Nanobody mutations at the surface of a phage tail collar domain

Target, a phage tail collar domain-containing protein from Alphaproteobacteria: MCLNPQTARAQVEPFIAQIATFGFNFCPNGWAPLNGQLIPINQNQALFALLGTYYGGNGTTNFALPTAKPIFSATGFPLTQCIALFGVFPSRN

Starting nanobody: QVQLQESGGGLVQAGGSLRLSCAVSGSISSILNLGWYRQAPGKQREFVASITVFGLISYRDSVKGRFTISRDNAKNTVYLQMNSLKPEDTAVYYCNAFSESPRDPTSVDNYWGQGTQVTVSS

Predicted complex (target, then binder):
């Protein structure tokens, strides 16, 4: 087994379409909130290839992101769920 | 590189059925999404249906319940079963693929077949 130094570093890139929950009230750069919003295919072709219009959209110029059910902390502070717009393609191996 | 070859188009009366096939060859393991688009004369190409590598299926609203996309991995073929056809379904139907780009592992390349004519008479 040959270890590549690039494969030994800590995880810094998400998978495209990965969903994560953050403790702050915004989605960081490269992520979008899960509000079911329509986004353009032309600027998001990789994400469109993985999701299609499964969550909505016209499939020609736009498609929809998932809608996440709100999550709240015990003190009522909302937790933020986001989807990665960029990253590496997931592998099924 | 991915090559796409459509077949199964033709002339059919309203209410009839057709099954389109798209034979897929080349770098098949890099394919993320296979789909069907259509273009009527004087109109923009529009989405009909797609199936992702993970099995998510999408349809244009106007074809839901009438059209079914499927794939046969053993034959490397994607199908579009079109039932209850209407004159407004008349178009050239194109097979489409999104594939991982060999140059950039975070981007995709987009491939199209040559198209097959579907004509639905009233």
């Amino acid at each position: 087994m040959c270890l590549n130094p690039q494969t030994a570093r800590a995880q810094v890139e998400p998978f495209i379409a990965q969903i994560a929950t953050f403790g702050f009230n915004f989605c960081p750069n490269g992520w979008a909130p899960l509000n079911g919003q329509l986004i353009p295919i032309n600027q998001n072709q990789a994400l469109f290839a993985l999701l299609g219009t499964y969550y909505g959209g016209n499939g020609t110029t736009n498609f929809a992101l998932p809608t996440a059910k709100p999550i709240f902390s015990a003190t009522g502070f909302p937790l933020t769920q986001c989807i990665a717009l960029f990253g590496v393609f997931p592998s099924r191996n | 590189q991915v090559q796409l070859q459509e077949s199964g188009g033709g002339l059919v009366q309203a209410g009839g059925s057709l099954r389109l096939s798209c034979a897929v060859s080349g770098s098949i393991s890099s394919i993320l999404n296979l789909g069907w688009y259509r273009q009527a004369p004087g109109k923009q190409r529009e989405f009909v249906a797609s199936i992702t590598v993970f099995g998510l299926i999408s349809y244009r609203d106007s074809v839901k319940g009438r059209f079914t996309i499927s794939r046969d991995n053993a034959k490397n073929t994607v199908y579009l079963q079109m039932n209850s056809l209407k004159p407004e379904d008349t178009a050239v139907y194109y097979c489409n693929a999104f594939s991982e780009s060999p140059r950039d592992p975070t981007s995709v390349d987009n491939y199209w077949g040559q198209g097959t004519q579907v004509t639905v008479s009233s």

The site is a short helical stretch of the target, around Ala49 and Leu50, together with nearby loops. The nanobody's CDR1 meets target Ala49 and Phe89, its CDR2 meets Leu50, Thr53, Tyr54, Pro90 and Arg92, and its CDR3 covers Gln45, Phe48 and Phe89. Its framework lies against the target's Asn58 to Thr60.

All structures and binding outcomes here are computed predictions, not measurements. Numbering is sequential along each chain and follows no antibody scheme. Mutations are always in the nanobody, and each candidate is built on and compared with the current lead, initially the starting design.

Phe98→Ala with Pro105→Gly leaves the ranking about the same, and the lead stands. In CDR3, Phe98 rests against target Gln45, Phe48 and Ala49, whereas alanine only grazes Ala49. Position 105 stays peripheral, and framework Tyr37 loses its hydrogen bond to the target's Gly59 backbone. The contacts do not explain why these losses cost so little.

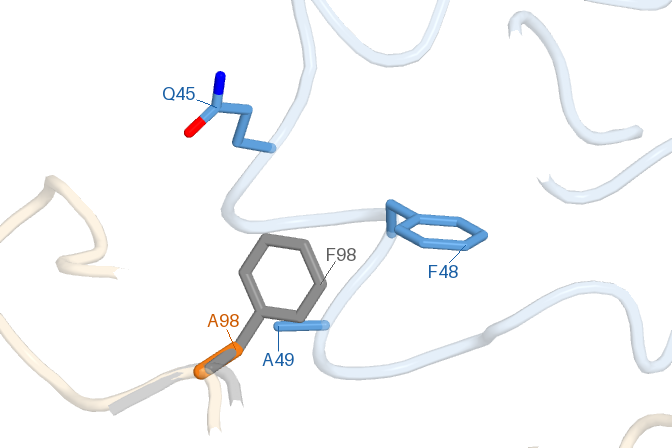
Phe98→Ala beside target Gln45, Phe48 and Ala49, with the old side chain gray, the new one orange and target residues blue. Dashes in these pictures mark polar contacts in a single prediction; the text counts only contacts that most of the models share.

Gly55→Asp with Glu100→Ile is expected to help, and this candidate becomes the current lead. In CDR2, Gly55 has no steady contact, while aspartate brings a negative charge just within reach of target Arg92. In CDR3, both residues at position 100 lie against target Phe89, but isoleucine offers that ring a nonpolar partner. Either change could account for the gain.

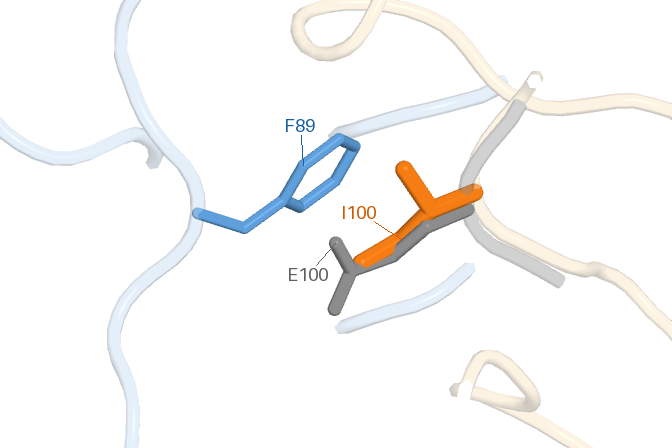
Glu100→Ile beside target Phe89.

Ile100→Arg with Thr106→Ser makes no clear difference in silico and is not kept. Arginine maintains the contact with target Phe89, perhaps through its long aliphatic stem, so this contact does not appear to require a strictly nonpolar residue. Serine at CDR3 position 106, like threonine, only skims target Ile16, Ala46, Gly87 and Phe89.

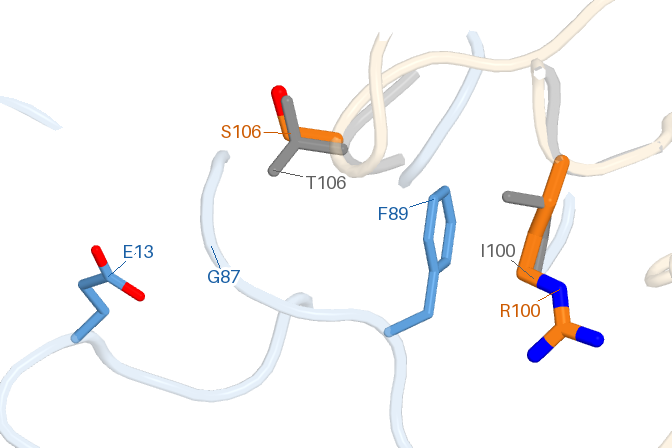
Thr106→Ser and Ile100→Arg with target Glu13, Gly87 and Phe89.

The candidate carrying Thr106→Leu and Ser107→Gly ranks level with the current lead, which stays. Leucine trades threonine's scattered light contacts for a firmer one with target Val88, while position 107 remains at the edge of target Phe89. The added hydrophobic contact brings no evident benefit in this pairing.

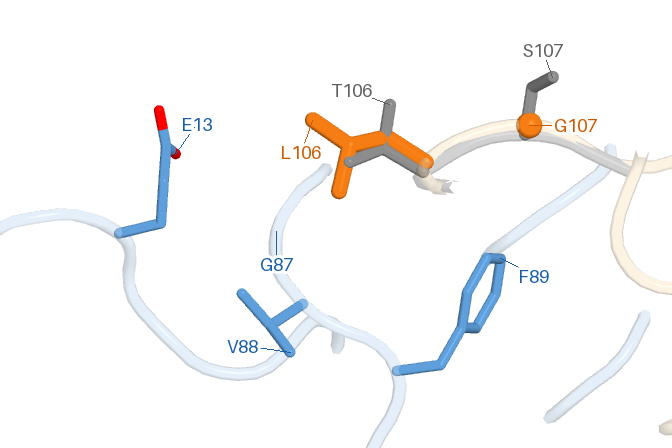
Thr106→Leu and Ser107→Gly with target Glu13, Gly87, Val88 and Phe89.

Leu32→Trp with Val108→Thr gives a large predicted loss and is dropped. In the current lead, CDR1 Leu32 sits against target Ala49, Leu50 and Phe89, and CDR3 Val108 against target Gln45, Ala46 and Phe89. The candidate cannot be placed reliably on the target, so its contacts are unknown. Tryptophan may be too bulky, or threonine's hydroxyl may be unwelcome in a largely nonpolar spot.

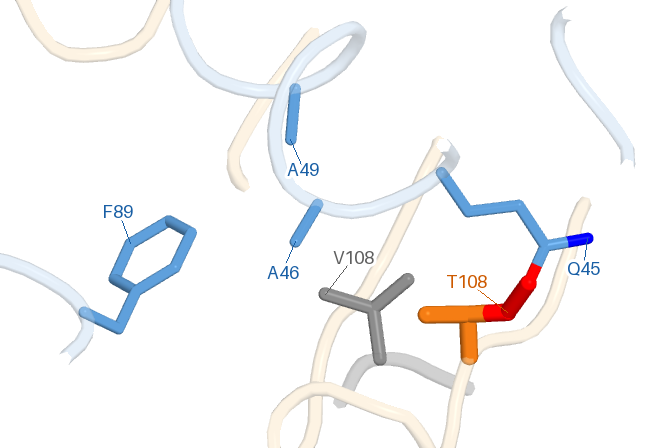
Val108→Thr with target Gln45, Ala46, Ala49 and Phe89.

Ser58→Lys, Ser107→Asn and Val108→Ile together rank far worse, and none is retained. CDR2 Ser58 hydrogen-bonds to target Thr53 and to the backbone of Thr53 and Tyr54, a close approach that a long lysine may be unable to make. Isoleucine also adds bulk at Val108's contact, while Ser107 has little contact to lose. With no dependable model of this complex, the cause remains open.

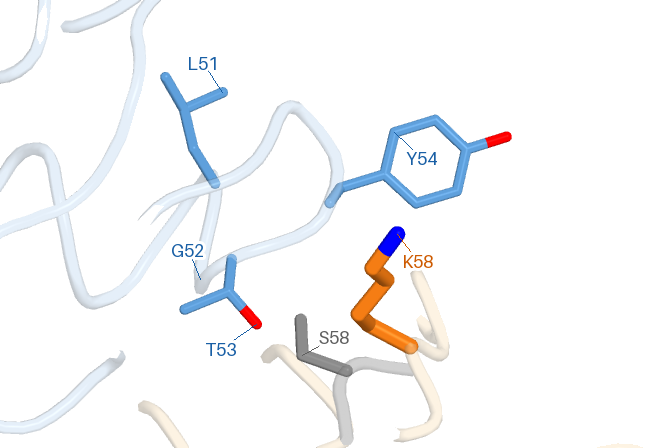
Ser58→Lys with target Leu51, Gly52, Thr53 and Tyr54.

Predicted affinity is essentially unchanged by Val53→Gln with Tyr59→Lys, so the current lead holds. Position 53 exchanges a faint contact with target Arg92 for one with target Pro90, and position 59 brushes target Thr53 before and after. Both CDR2 positions lie at the rim, which probably explains their tolerance of quite different chemistry.

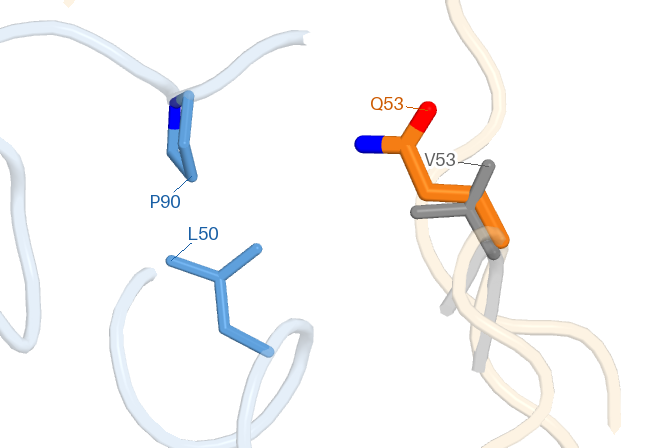
Val53→Gln near target Leu50 and Pro90.

Phe98→Met with Thr106→Tyr outperforms the current lead in silico and replaces it. Flexible methionine keeps the contacts with target Gln45, Phe48 and Ala49. Where threonine makes only glancing contacts, tyrosine lies against target Glu13, Phe86, Gly87 and Val88 and hydrogen-bonds to Glu13. Nanobody Asn110 gains a hydrogen bond to target Gln45, although Tyr37 loses its bond to target Gly59. Tyrosine's combination of reach, ring and hydroxyl, which serine and leucine lack, is a plausible source of the gain, but its effect is not separated from methionine's.

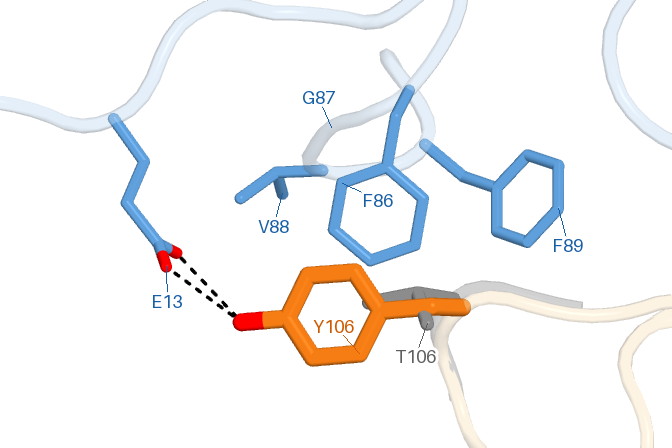
Thr106→Tyr with target Glu13, Phe86, Gly87, Val88 and Phe89.

A predicted gain follows from Asn33→Arg, Ser58→Gly and Ser107→Thr, and all three are carried forward. In CDR1, arginine gives up asparagine's hydrogen bond to the target's Ala49 backbone but extends across both Phe48 and Ala49. Glycine loses Ser58's hydrogen bonds, and position 107 stays marginal. Meanwhile, framework Tyr37 recovers its bond to target Gly59, and framework Phe47 gains contact with target Thr53 and Asn58. Removing the serine side chain may let the framework settle closer, though no single mutation can be credited.

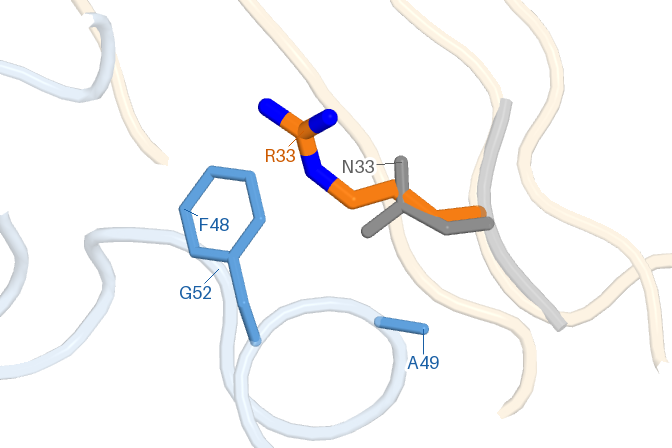
Asn33→Arg with target Phe48, Ala49 and Gly52.

Phe54→Leu with Thr107→Gly is neutral in the predictions and is set aside. CDR2 Phe54 spans target Leu50, Pro90, Ser91 and Arg92. Leucine keeps Leu50 and forms a backbone hydrogen bond to Arg92, which may offset its smaller surface and the lost contact between nanobody Thr52 and target Leu51. Position 107 again only skirts target Phe89.

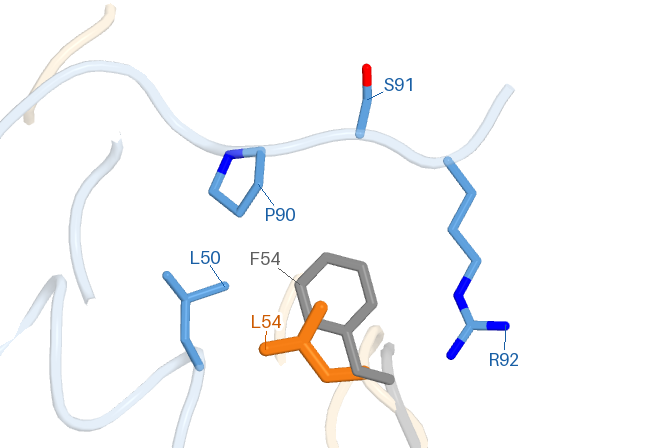
Phe54→Leu with target Leu50, Pro90, Ser91 and Arg92.

Predicted affinity is far lower with Thr52→Pro and Asp55→Leu, and both are discarded. In the current lead, CDR2 Thr52 hydrogen-bonds to the target's Leu50 backbone and nestles against Leu50 and Leu51, while Asp55 now forms a salt bridge with target Arg92. Proline cannot donate a hydrogen bond and only grazes target Ala49 and Leu50. Uncharged Leu55 makes no lasting contact. Losing two polar anchors at once is the likely cause.

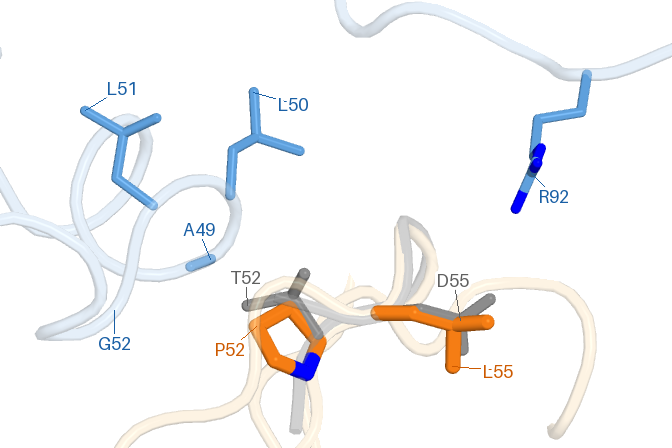
Thr52→Pro and Asp55→Leu with target Ala49, Leu50, Leu51, Gly52 and Arg92.

Leu56→Ile with Ile57→Phe underperforms in silico, leaving the current lead in place. CDR2 Leu56 contacts target Leu51 and Tyr54, but isoleucine keeps only Tyr54. Position 57 remains barely engaged. Nanobody Thr52 also loses its hydrogen bond and close contact with target Leu50, and Phe47 loses target Thr53. Earlier branching at position 56 or extra bulk at 57 may shift the whole loop.

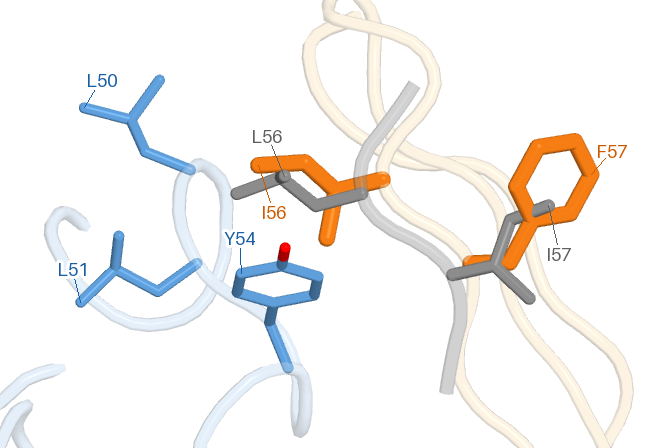
Leu56→Ile and Ile57→Phe with target Leu50, Leu51 and Tyr54.

Ile100→Leu with Val108→Ile is expected to hurt and is not adopted. Both positions keep their partners, target Phe89 for the first and target Gln45, Ala46 and Phe89 for the second. Nanobody Tyr106, however, loses its close fit against target Glu13 and Gly87, suggesting that even conservative changes can displace CDR3. Ile108 also appears in an earlier loss, which casts suspicion on it without isolating it.

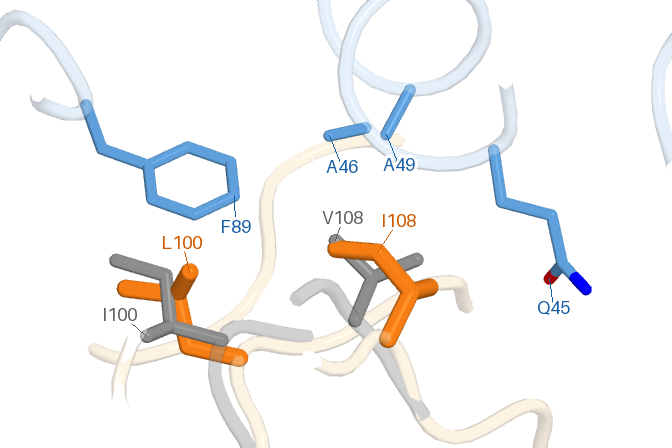
Val108→Ile and Ile100→Leu with target Gln45, Ala46, Ala49 and Phe89.

Met98→Val with Tyr106→Ser ranks worse, so the current lead is retained. Valine reaches target Ala49 but not Gln45 or Phe48, and serine is too short to keep tyrosine's hydrogen bond to target Glu13. Nanobody Val108 also loses target Ala46, and Asn110 its bond to target Gln45. Since a candidate with Ala98 held its rank, the missing tyrosine is the likelier cause, though that comparison involves a different lead.

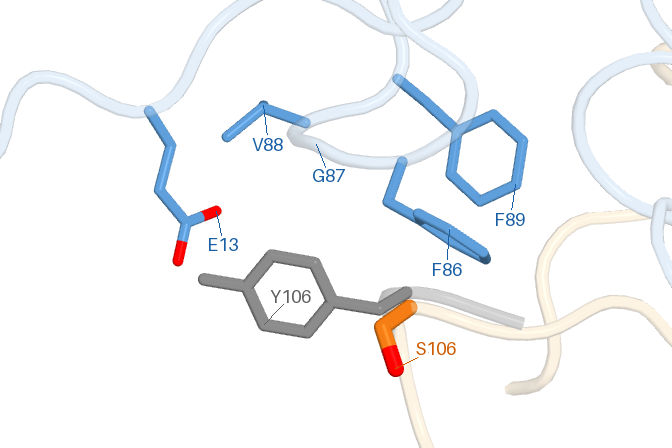
Tyr106→Ser with target Glu13, Phe86, Gly87, Val88 and Phe89.

Ile57→Leu with Tyr59→Thr brings neither a predicted gain nor a loss, and the lead is unchanged. Old and new residues alike make only slight contact around target Thr53 and Tyr54, consistent with these side chains contributing little to the interface.

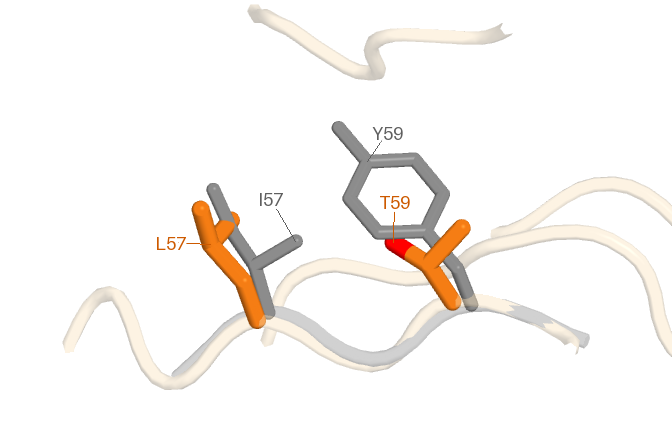
Ile57→Leu and Tyr59→Thr, with no target residue close enough to be drawn.

Arg33→Tyr, Thr52→Ser and Gly58→Phe underperform by a wide margin in silico and are rejected. No reliable binding arrangement emerges. The mutations alter Arg33's contact with target Phe48 and Ala49, remove a methyl group from Thr52 beside target Leu50 and Leu51, and put a ring where glycine approaches target Thr53. Crowding at position 58 would also fit the Lys58 result, but any of the three could contribute.

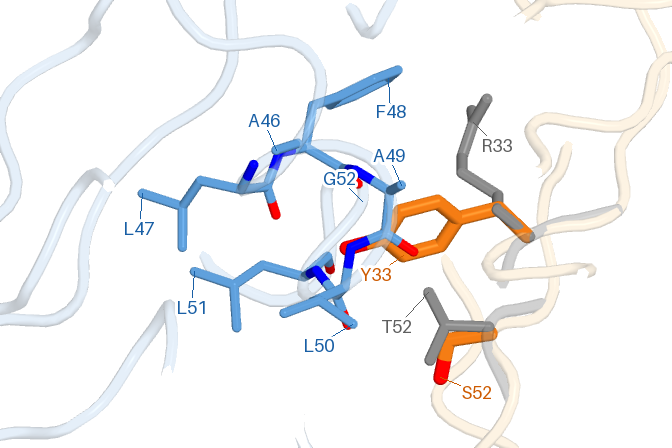
Arg33→Tyr and Thr52→Ser, laid onto the current lead's pose, with target residues Ala46 through Gly52.

The best design overall carries Asn33→Arg, Gly55→Asp, Ser58→Gly, Phe98→Met, Glu100→Ile, Thr106→Tyr and Ser107→Thr. It ranks far better than the starting nanobody, and its interface is predicted with confidence.

Final nanobody: QVQLQESGGGLVQAGGSLRLSCAVSGSISSILRLGWYRQAPGKQREFVASITVFDLIGYRDSVKGRFTISRDNAKNTVYLQMNSLKPEDTAVYYCNAMSISPRDPYTVDNYWGQGTQVTVSS

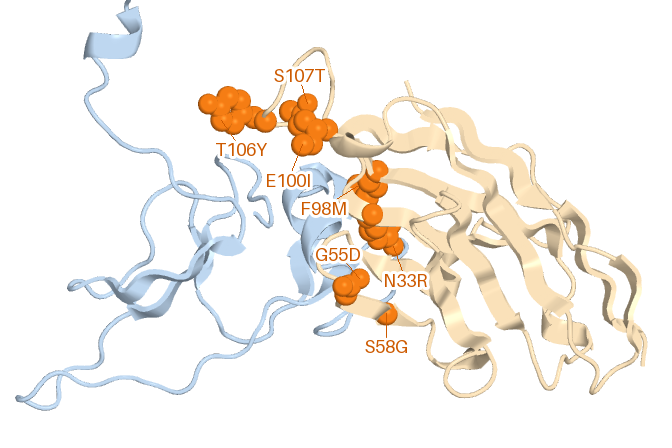
The whole final complex, with the target pale blue, the nanobody pale orange and side chains that differ from the start as orange spheres.

The predictions favor a binder that covers the target's helical stretch and Phe89 with closely fitted, mostly nonpolar side chains. Nanobody Leu32, Ile100 and Val108 surround target Phe89, the longer Arg33 and Met98 lie over target Phe48 and Ala49, and Phe54 and Leu56 cover target Leu50, Leu51 and Tyr54. Polar anchors complete the interface: Thr52 bonds to the target's Leu50 backbone, acidic Asp55 pairs with target Arg92, Tyr106 reaches target Glu13, and Asn110 bonds to target Gln45. Framework Tyr37 and Phe47 hold the target's loop around Gly59, with a very small residue favored at nearby nanobody position 58.

Nanobody positions 53, 59 and 107 appear permissive, and position 54 accepts leucine. The predictions argue against bulk at 32 or 58, replacing Val108, reshaping Leu56, and removing the anchors at 52, 55 or 106. Because every candidate combines mutations, these preferences for individual positions remain inferences.